# Mutating a minibinder against an HxlR-type protein

The target is a bacterial HTH hxlR-type domain-containing protein.

Target sequence: MALKMRKNLSPKPPQPCSLTQCMKVISGAWAPNVIWSLRAGPRRFNELKADIPPVSGKVLSQRLSELEGRGILLRHVRPTSPPSVEYELTDLGQDLVPALEAIVEVGHKLKERRDFQKAAEAAE

Starting binder, the first baseline: SPLTPEERADLEALVELLTNFIREAREDFDDKRADGEATEYSTRAYEEIMAAYKEMREDARRVLA

The predicted pose of the binder on its target:
Amino acid sequence: MALKMRKNLSPKPPQPCSLTQCMKVISGAWAPNVIWSLRAGPRRFNELKADIPPVSGKVLSQRLSELEGRGILLRHVRPTSPPSVEYELTDLGQDLVPALEAIVEVGHKLKERRDFQKAAEAAE
Amino acid sequence: SPLTPEERADLEALVELLTNFIREAREDFDDKRADGEATEYSTRAYEEIMAAYKEMREDARRVLA
């Protein structure tokens, strides 16, 4: 964690996305899983594949390109030997993490509603 | 219990998002399987993710009904 650095001189936080814009950004197979995997710092391509076992290399490559084009992540070529490629969320991409958390929370609330209804029906 | 218009719109958007995810993830995994690249591990992960998405979508649809 401490070995990964983000520039701390960010401009003002971007405005929140509209629902339609957020749906477009996180649309596409595995897109939210890619954003989620990157939330804690940069990852290499094969690390992302390991984080998302069902994804194919073809679709992961396509999704990474689309997310880069939307300004959600950056592709870095690190000056190692040999050179290594890493993917990292932009500030805008990091701002989407709370949106993903909210969707997960909605899912939990829907499950609680279902479990409560099942318990009420069983008691009858 | 009645939904507010905002709550209804949010659940409808969630259903649409999950429907697209389910379709596109199935297409991807079907291709991976056809290419001989699916493993038992990736298949189980796929099934778990798809079951979770389908369950959430069903729960949302039940509330919307």
């Amino acid at each position: 964690m401490a070995l990964k650095m983000r520039k701390n001189l960010s401009p003002k936080p971007p405005q929140p996305c509209s629902l339609t814009q957020c749906m477009k950004v996180i649309s596409g197979a595995w897109a939210p899983n890619v954003i989620w995997s990157l939330r804690a710092g940069p990852r290499r391509f094969n690390e992302l594949k390991a984080d998302i076992p069902p994804v194919s290399g073809k679709v992961l490559s396509q999704r990474l390109s689309e997310l880069e084009g939307r300004g959600i992540l950056l592709r870095h070529v690190r000056p190692t030997s040999p050179p290594s490629v890493e993917y990292e969320l932009t500030d805008l991409g990091q701002d989407l993490v709370p949106a993903l958390e909210a969707i997960v929370e909605v899912g939990h609330k829907l499950k609680e509603r279902r479990d409560f209804q099942k318990a009420a029906e069983a008691a009858e | 219990s009645p939904l507010t218009p905002e709550e209804r719109a949010d659940l409808e958007a969630l259903v649409e998002l999950l429907t697209n995810f389910i379709r596109e993830a199935r297409e991807d995994f079907d291709d991976k399987r056809a290419d001989g690249e699916a493993t038992e591990y990736s298949t189980r992960a796929y099934e778990e993710i798809m079951a979770a998405y389908k369950e959430m979508r069903e729960d949302a649809r039940r509330v919307l009904a």

All structures and binding outcomes here are computed predictions, not measurements.

## 1. E24D, Y41M and A45L

Binder Glu24 hydrogen-bonds to the backbone of target Ala29, Tyr41 rests on target Pro53, and Ala45 touches target Pro53 and Pro54. Would E24D, Y41M and A45L disrupt binding?

Yes, predicted binding weakens. Met41 and Leu45 keep the proline contacts, but Asp24 loses the hydrogen bond, probably because it is shorter. No single mutation can be blamed.

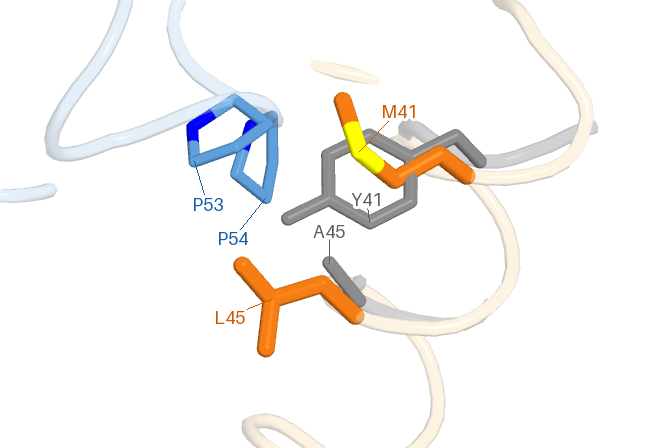
A45L and Y41M beside target Pro53 and Pro54, with old side chains gray, new ones orange and target residues blue. Dashes in these pictures mark polar contacts in a single prediction; only those that persist from model to model count as bonds in the text.

## 2. K32L and S42W

Binder Lys32 hydrogen-bonds to the target backbone at Pro53 and Val55, and Ser42 sits against that proline. Would K32L and S42W hurt how the binder sticks?

Yes, they are predicted to hurt badly. The binder can no longer be placed reliably. Leucine cannot form lysine's hydrogen bonds, and tryptophan may crowd the target loop.

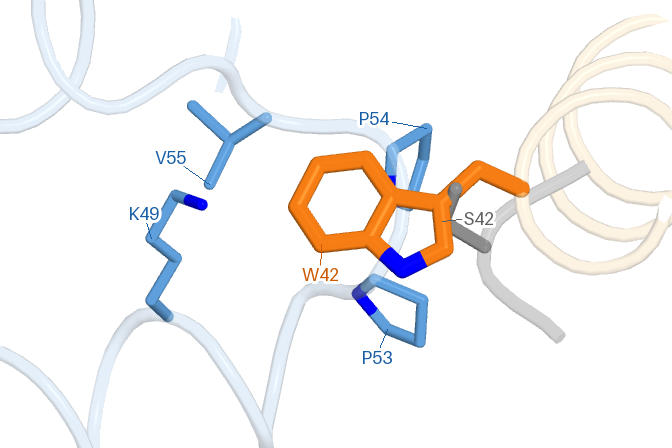
S42W with target Lys49, Pro53, Pro54 and Val55.

## 3. L17P, E24D and F29N

Binder Leu17, Glu24 and Phe29 contact target Ile26, Ala29 and Pro54, respectively. Assume L17P, E24D and F29N are introduced. Is binding predicted to drop?

No, it should stay about level, and the baseline stands. Asp24 again loses its hydrogen bond, and Asn29 makes no lasting contact. Gains may compensate: Pro17 meets target Met23 and Ser27, and binder Phe21 forms a backbone hydrogen bond with that serine.

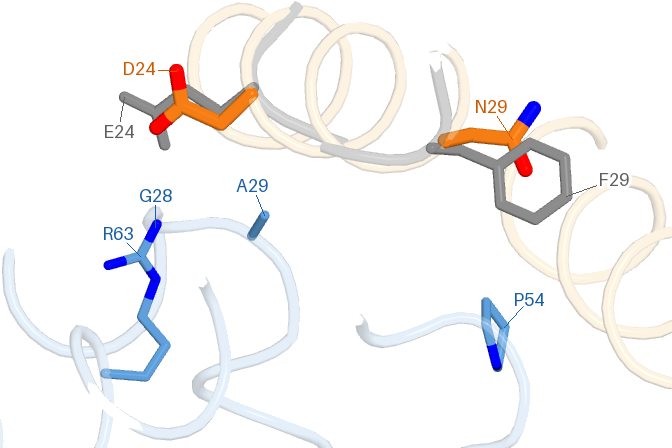
E24D and F29N with target Gly28, Ala29, Pro54 and Arg63.

## 4. L14Y, E55L and D59R

Binder Leu14 grazes target Ile103, Val106 and Leu110, while Glu55 and Asp59 form salt bridges with target Arg114. With L14Y, E55L and D59R, would the complex be more or less stable?

Less stable, by prediction. Tyr14 reaches target Met23, but both salt bridges vanish. Trading negative charge for positive beside an arginine is the likely cost.

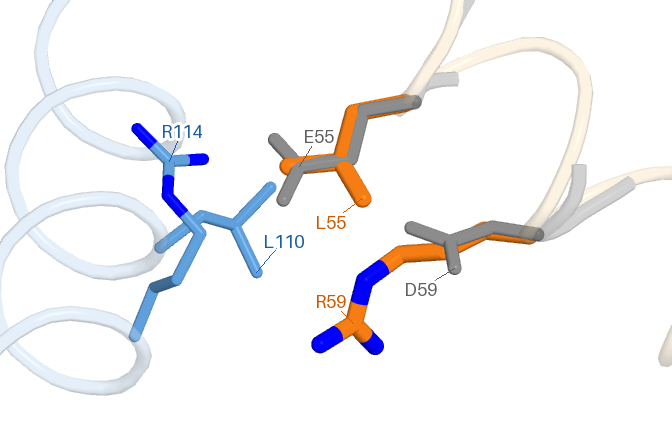
D59R and E55L near target Leu110 and Arg114, with the old binder overlaid on the new pose.

## 5. F29W and K32L

Binder Phe29 lies against target Pro54, and Lys32 bonds to the backbone on either side of that proline. Would F29W and K32L disrupt binding?

Yes, modelled binding suffers. Trp29 keeps the proline contact, whereas Leu32 merely rests on target Ser56, suggesting that the lost hydrogen bonds matter.

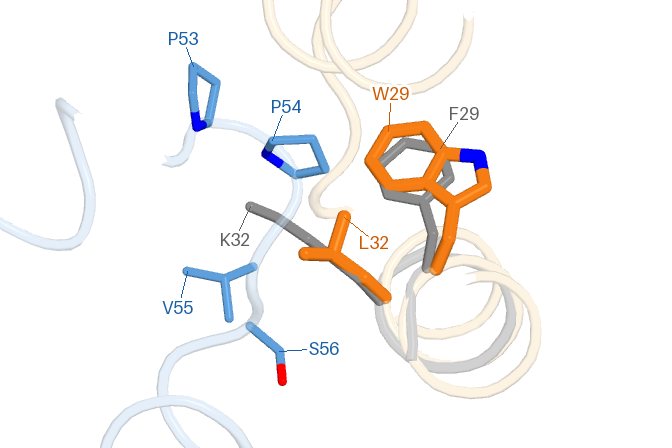
K32L and F29W beside target residues Pro53 to Ser56.

## 6. E16R, F21Y and V63A

Binder Glu16 has no steady partner, Phe21 touches target Ser27, Gly28 and Pro32, and Val63 touches target Leu110 and Arg113. Would E16R, F21Y and V63A hurt binding?

Yes, they are expected to. Tyr21 adds a hydrogen bond to the backbone of target Ile26, but Arg16 only brushes target Met23, and Ala63 hardly reaches target Leu110. Lost packing at the end of the binder's second helix may outweigh the new bond.

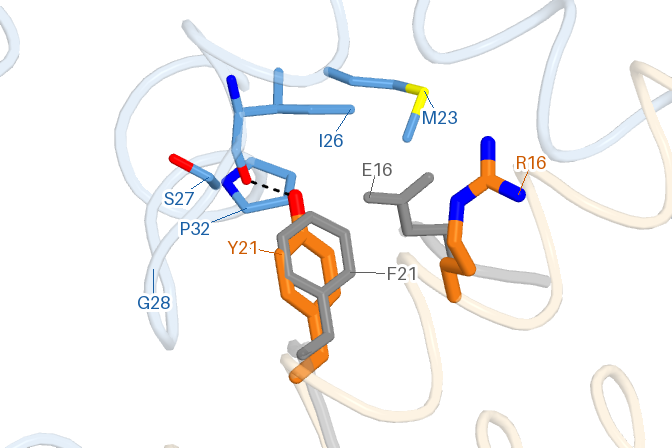
F21Y and E16R with target Met23, Ile26, Ser27, Gly28 and Pro32.

## 7. A45I, E55R and A60L

Binder Ala45 sits on target Pro53 and Pro54, Glu55 pairs with target Arg114, and Ala60 grazes target Leu110. Assume A45I, E55R and A60L go in. Is binding predicted to drop?

Yes, it is predicted to drop. Ile45 keeps both prolines, but Arg55 and Leu60 find no steady partner, and nearby packing loosens. Repulsion between Arg55 and target Arg114 is a plausible cause.

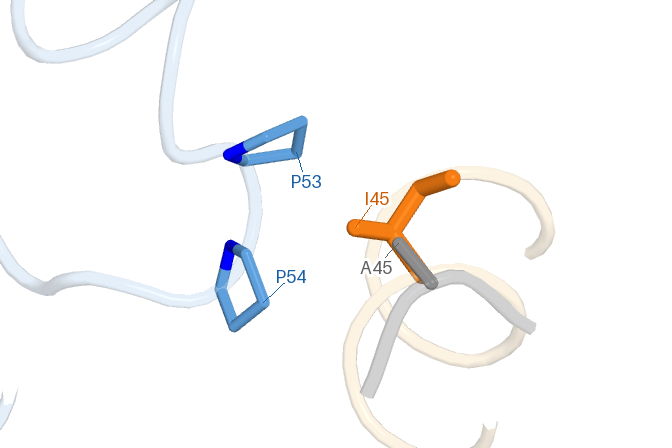
A45I beside target Pro53 and Pro54.

## 8. K32Y and R62W

Binder Lys32 bonds to the backbone of target Pro53 and Val55, while Arg62 sits near the like-charged target Arg114. Would K32Y and R62W make the complex more or less stable?

Far less stable, as modelled. Tyr32 leans on target Pro54 and Ser56 without those bonds, and binder Asp28 loses its bond to that serine's backbone. Trp62 meets target Arg114 and Gln117, while binder Glu55 switches its salt bridge to target Lys111. The broken polar contacts probably outweigh any relief from repulsion.

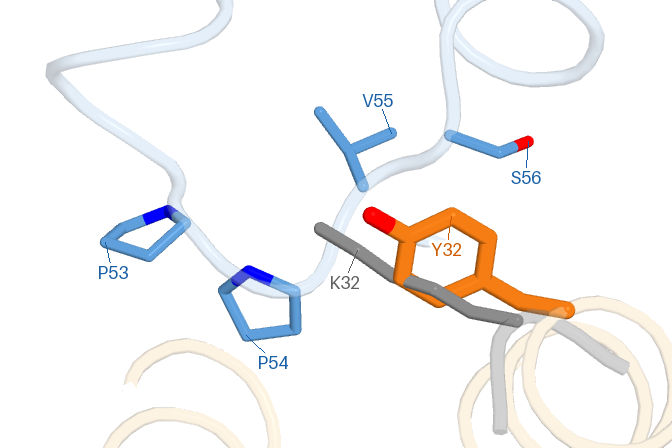
K32Y beside target residues Pro53 to Ser56.

## 9. A13M, F21Y and Y41R

Binder Ala13 brushes target Met23, Phe21 touches target Ser27, Gly28 and Pro32, and Tyr41 rests on target Pro53. Would A13M, F21Y and Y41R disrupt binding?

No, they enhance predicted binding, and this variant becomes the baseline. Met13 lies against target Thr20 and Met23, and Arg41 hydrogen-bonds to the backbone of target Ala50. Tyr21 settles on target Ala29, Trp30 and Pro32, bonding to target Asn33 and the Ser27 backbone. Binder Glu24 gains a salt bridge with target Arg63. The added polar contacts probably help, though tyrosine sits differently in variant 6, so its value may depend on context.

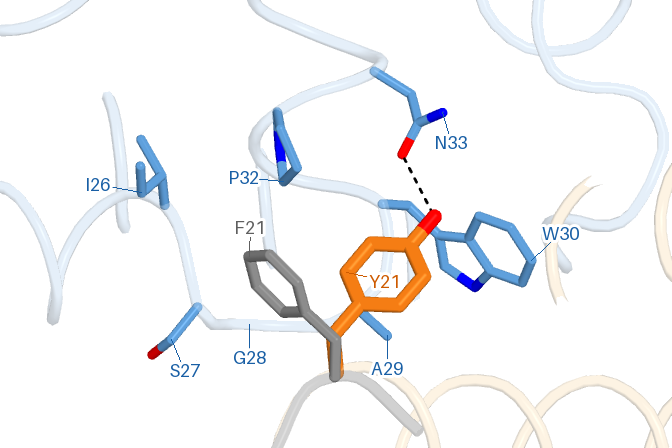
F21Y with target Ser27, Ala29, Trp30, Pro32 and Asn33.

## 10. L17F and Y53V

Binder Leu17 now touches target Met23, Ile26 and Ser27, and Tyr53 just grazes target Pro32. Would L17F and Y53V hurt how the binder sticks?

No, they are predicted to help, and both join the baseline. Phe17 keeps leucine's contacts and adds target Pro32, while Val53 makes no lasting contact. The ring may fill this largely nonpolar patch better, although neither mutation is tried alone.

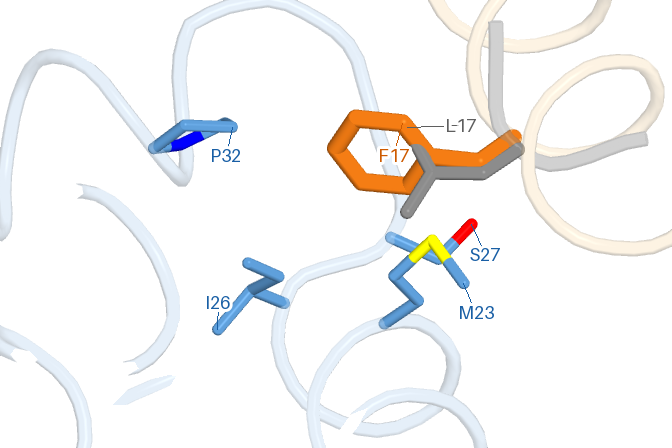
L17F with target Met23, Ile26, Ser27 and Pro32.

## 11. S1P and M13A

Binder Ser1 brushes target Arg113, and Met13 spans target Thr20, Met23 and Lys24. Assume S1P and M13A are introduced. Is binding predicted to drop?

No, it should stay roughly level, so the baseline is unchanged. Pro1 has no steady contact and Ala13 keeps only target Thr20, suggesting that methionine's extra reach adds little.

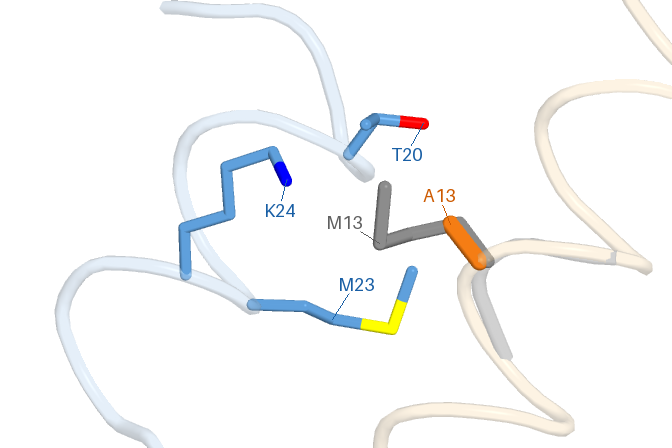
M13A with target Thr20, Met23 and Lys24.

## 12. K32F and M56S

Binder Lys32 holds the backbone of target Pro53 and Val55, and Met56 covers target Gly107. With K32F and M56S, would the complex be more or less stable?

Much less stable, the prediction says. Phe32 touches target Ser56 but cannot replace the hydrogen bonds, and Ser56 of the binder only skims target Leu110. Both losses probably contribute.

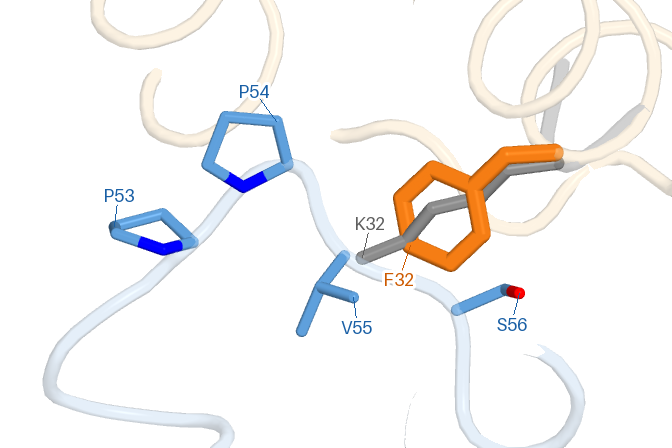
K32F beside target residues Pro53 to Ser56.

## 13. D10V, M13A and A45S

Binder Asp10 hydrogen-bonds to target Thr20, Met13 touches target Thr20, Met23 and Lys24, and Ala45 meets target Pro53 and Pro54. Would D10V, M13A and A45S disrupt binding?

No, computed binding improves, giving a new baseline. Val10 lightly touches target Leu19, Thr20 and Met23, Ala13 keeps that threonine, and Ser45 keeps both prolines. Binder Phe17 now reaches target Ile103, perhaps reflecting a closer fit, but the contacts do not clearly explain the gain.

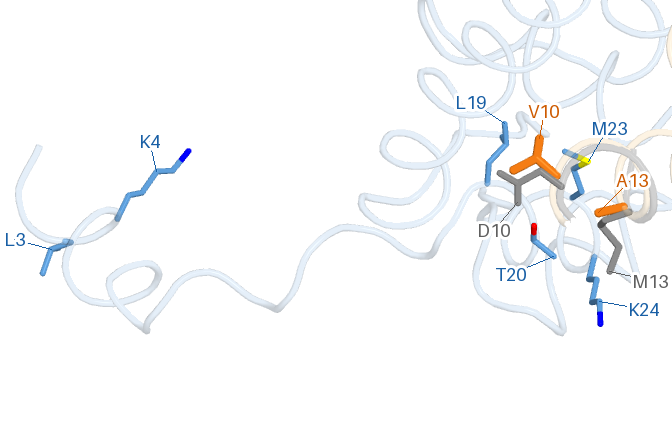
D10V and M13A with target Leu19, Thr20, Met23 and Lys24.

## 14. S1E, D28V and V63D

Binder Ser1 grazes target Arg113, Asp28 hydrogen-bonds to target Trp30 and Ser56, and Val63 rests on target Leu110 and Arg113. Would S1E, D28V and V63D hurt binding?

Yes, the predicted harm is severe, and no trustworthy bound arrangement emerges. Val28 cannot supply aspartate's hydrogen bonds, and Asp63 would put a charge against a nonpolar leucine. Either could be responsible.

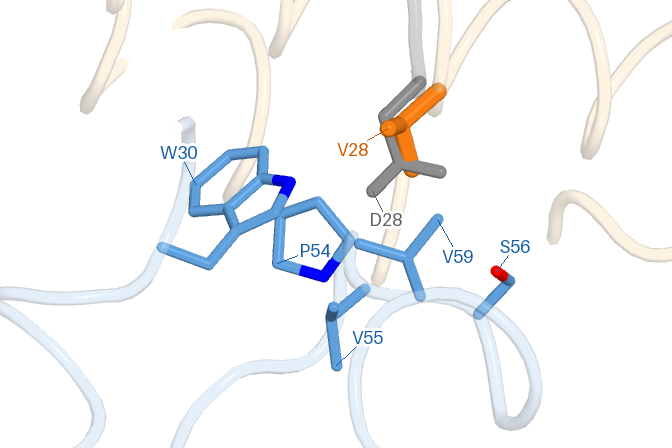
D28V with target Trp30, Ser56 and Val59.

## 15. Y21I and A60I

Binder Tyr21 contacts target Ala29, Trp30, Pro32 and Asn33, while Ala60 skims target Leu110. Assume Y21I and A60I go in. Is binding predicted to drop?

Yes, it is predicted to drop sharply. Ile21 touches only target Gly28, while Ile60 still just skims the leucine. Losing tyrosine's ring and hydrogen bond is the likelier cause.

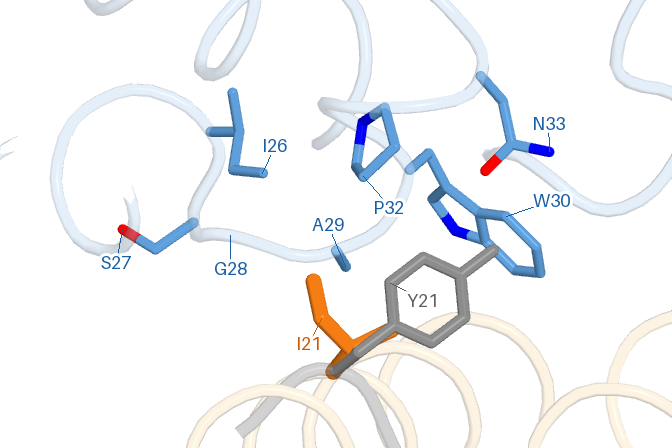
Y21I with target Gly28, Ala29, Trp30, Pro32 and Asn33.

## 16. N20H and E24R

Binder Asn20 brushes target Ser27, and Glu24 bonds to the target's Ala29 backbone and pairs with its Arg63. Would N20H and E24R make the complex more or less stable?

Less stable, as computed. His20 stays peripheral, and Arg24 lies on target Gly28 and Ala29 without the hydrogen bond or salt bridge. Reversing the charge near target Arg63 probably hurts.

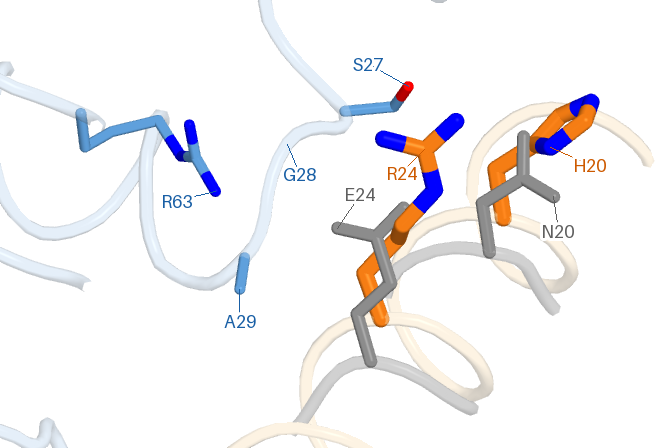
E24R and N20H with target Ser27, Gly28, Ala29 and Arg63.

## 17. L14V, K32V and R41H

Binder Leu14 touches target Met23, Lys32 bonds to the backbone of target Pro53 and Val55, and Arg41 to that of target Ala50. Would L14V, K32V and R41H disrupt binding?

Yes, predicted binding weakens. Val14, Val32 and His41 touch target Met23, Ser56 and Pro53, respectively, but those backbone hydrogen bonds are gone, which likely explains the decline.

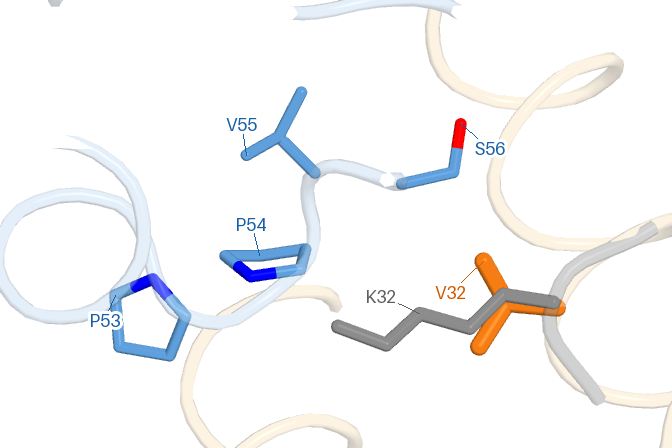
K32V beside target residues Pro53 to Ser56.

## What this target wants from a binder

The best design is variant 13, predicted to bind far better than the start. It carries D10V, L17F, F21Y, Y41R, A45S and Y53V.

Final sequence: SPLTPEERAVLEALVEFLTNYIREAREDFDDKRADGEATERSTRSYEEIMAAVKEMREDARRVLA

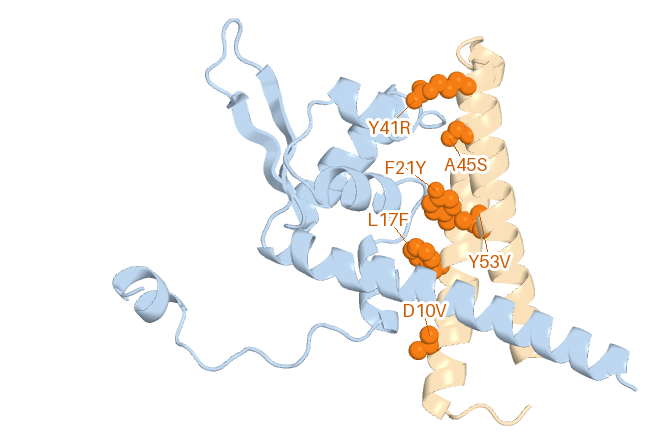
The final complex, with the target pale blue, the binder pale orange and side chains that differ from the start as orange spheres.

On the binder's first helix, the predictions favor aromatic rings followed by charged hydrogen-bonding groups. Phe17 fits among target Met23, Ile26, Pro32 and Ile103, and Tyr21 reaches target Trp30 and Asn33. Glu24 pairs with target Arg63, Asp28 bonds to target Trp30 and Ser56, and Lys32 holds the backbone of target Pro53 and Val55. Every variant replacing that lysine fares worse.

On the second helix, they favor Arg41 by target Ala50, small residues at 42 and 45 against target Pro53, nonpolar Met56 and Val63 along the target helix from Gly107 to Arg113, and acids at 55 and 59 facing target Arg114.

They disfavor nonpolar replacements at binder positions 28 and 32, positive charge at 24, 55 or 59, losing the ring at 21, and shrinking 56 or 63. Because the mutations come in groups, each preference remains an inference.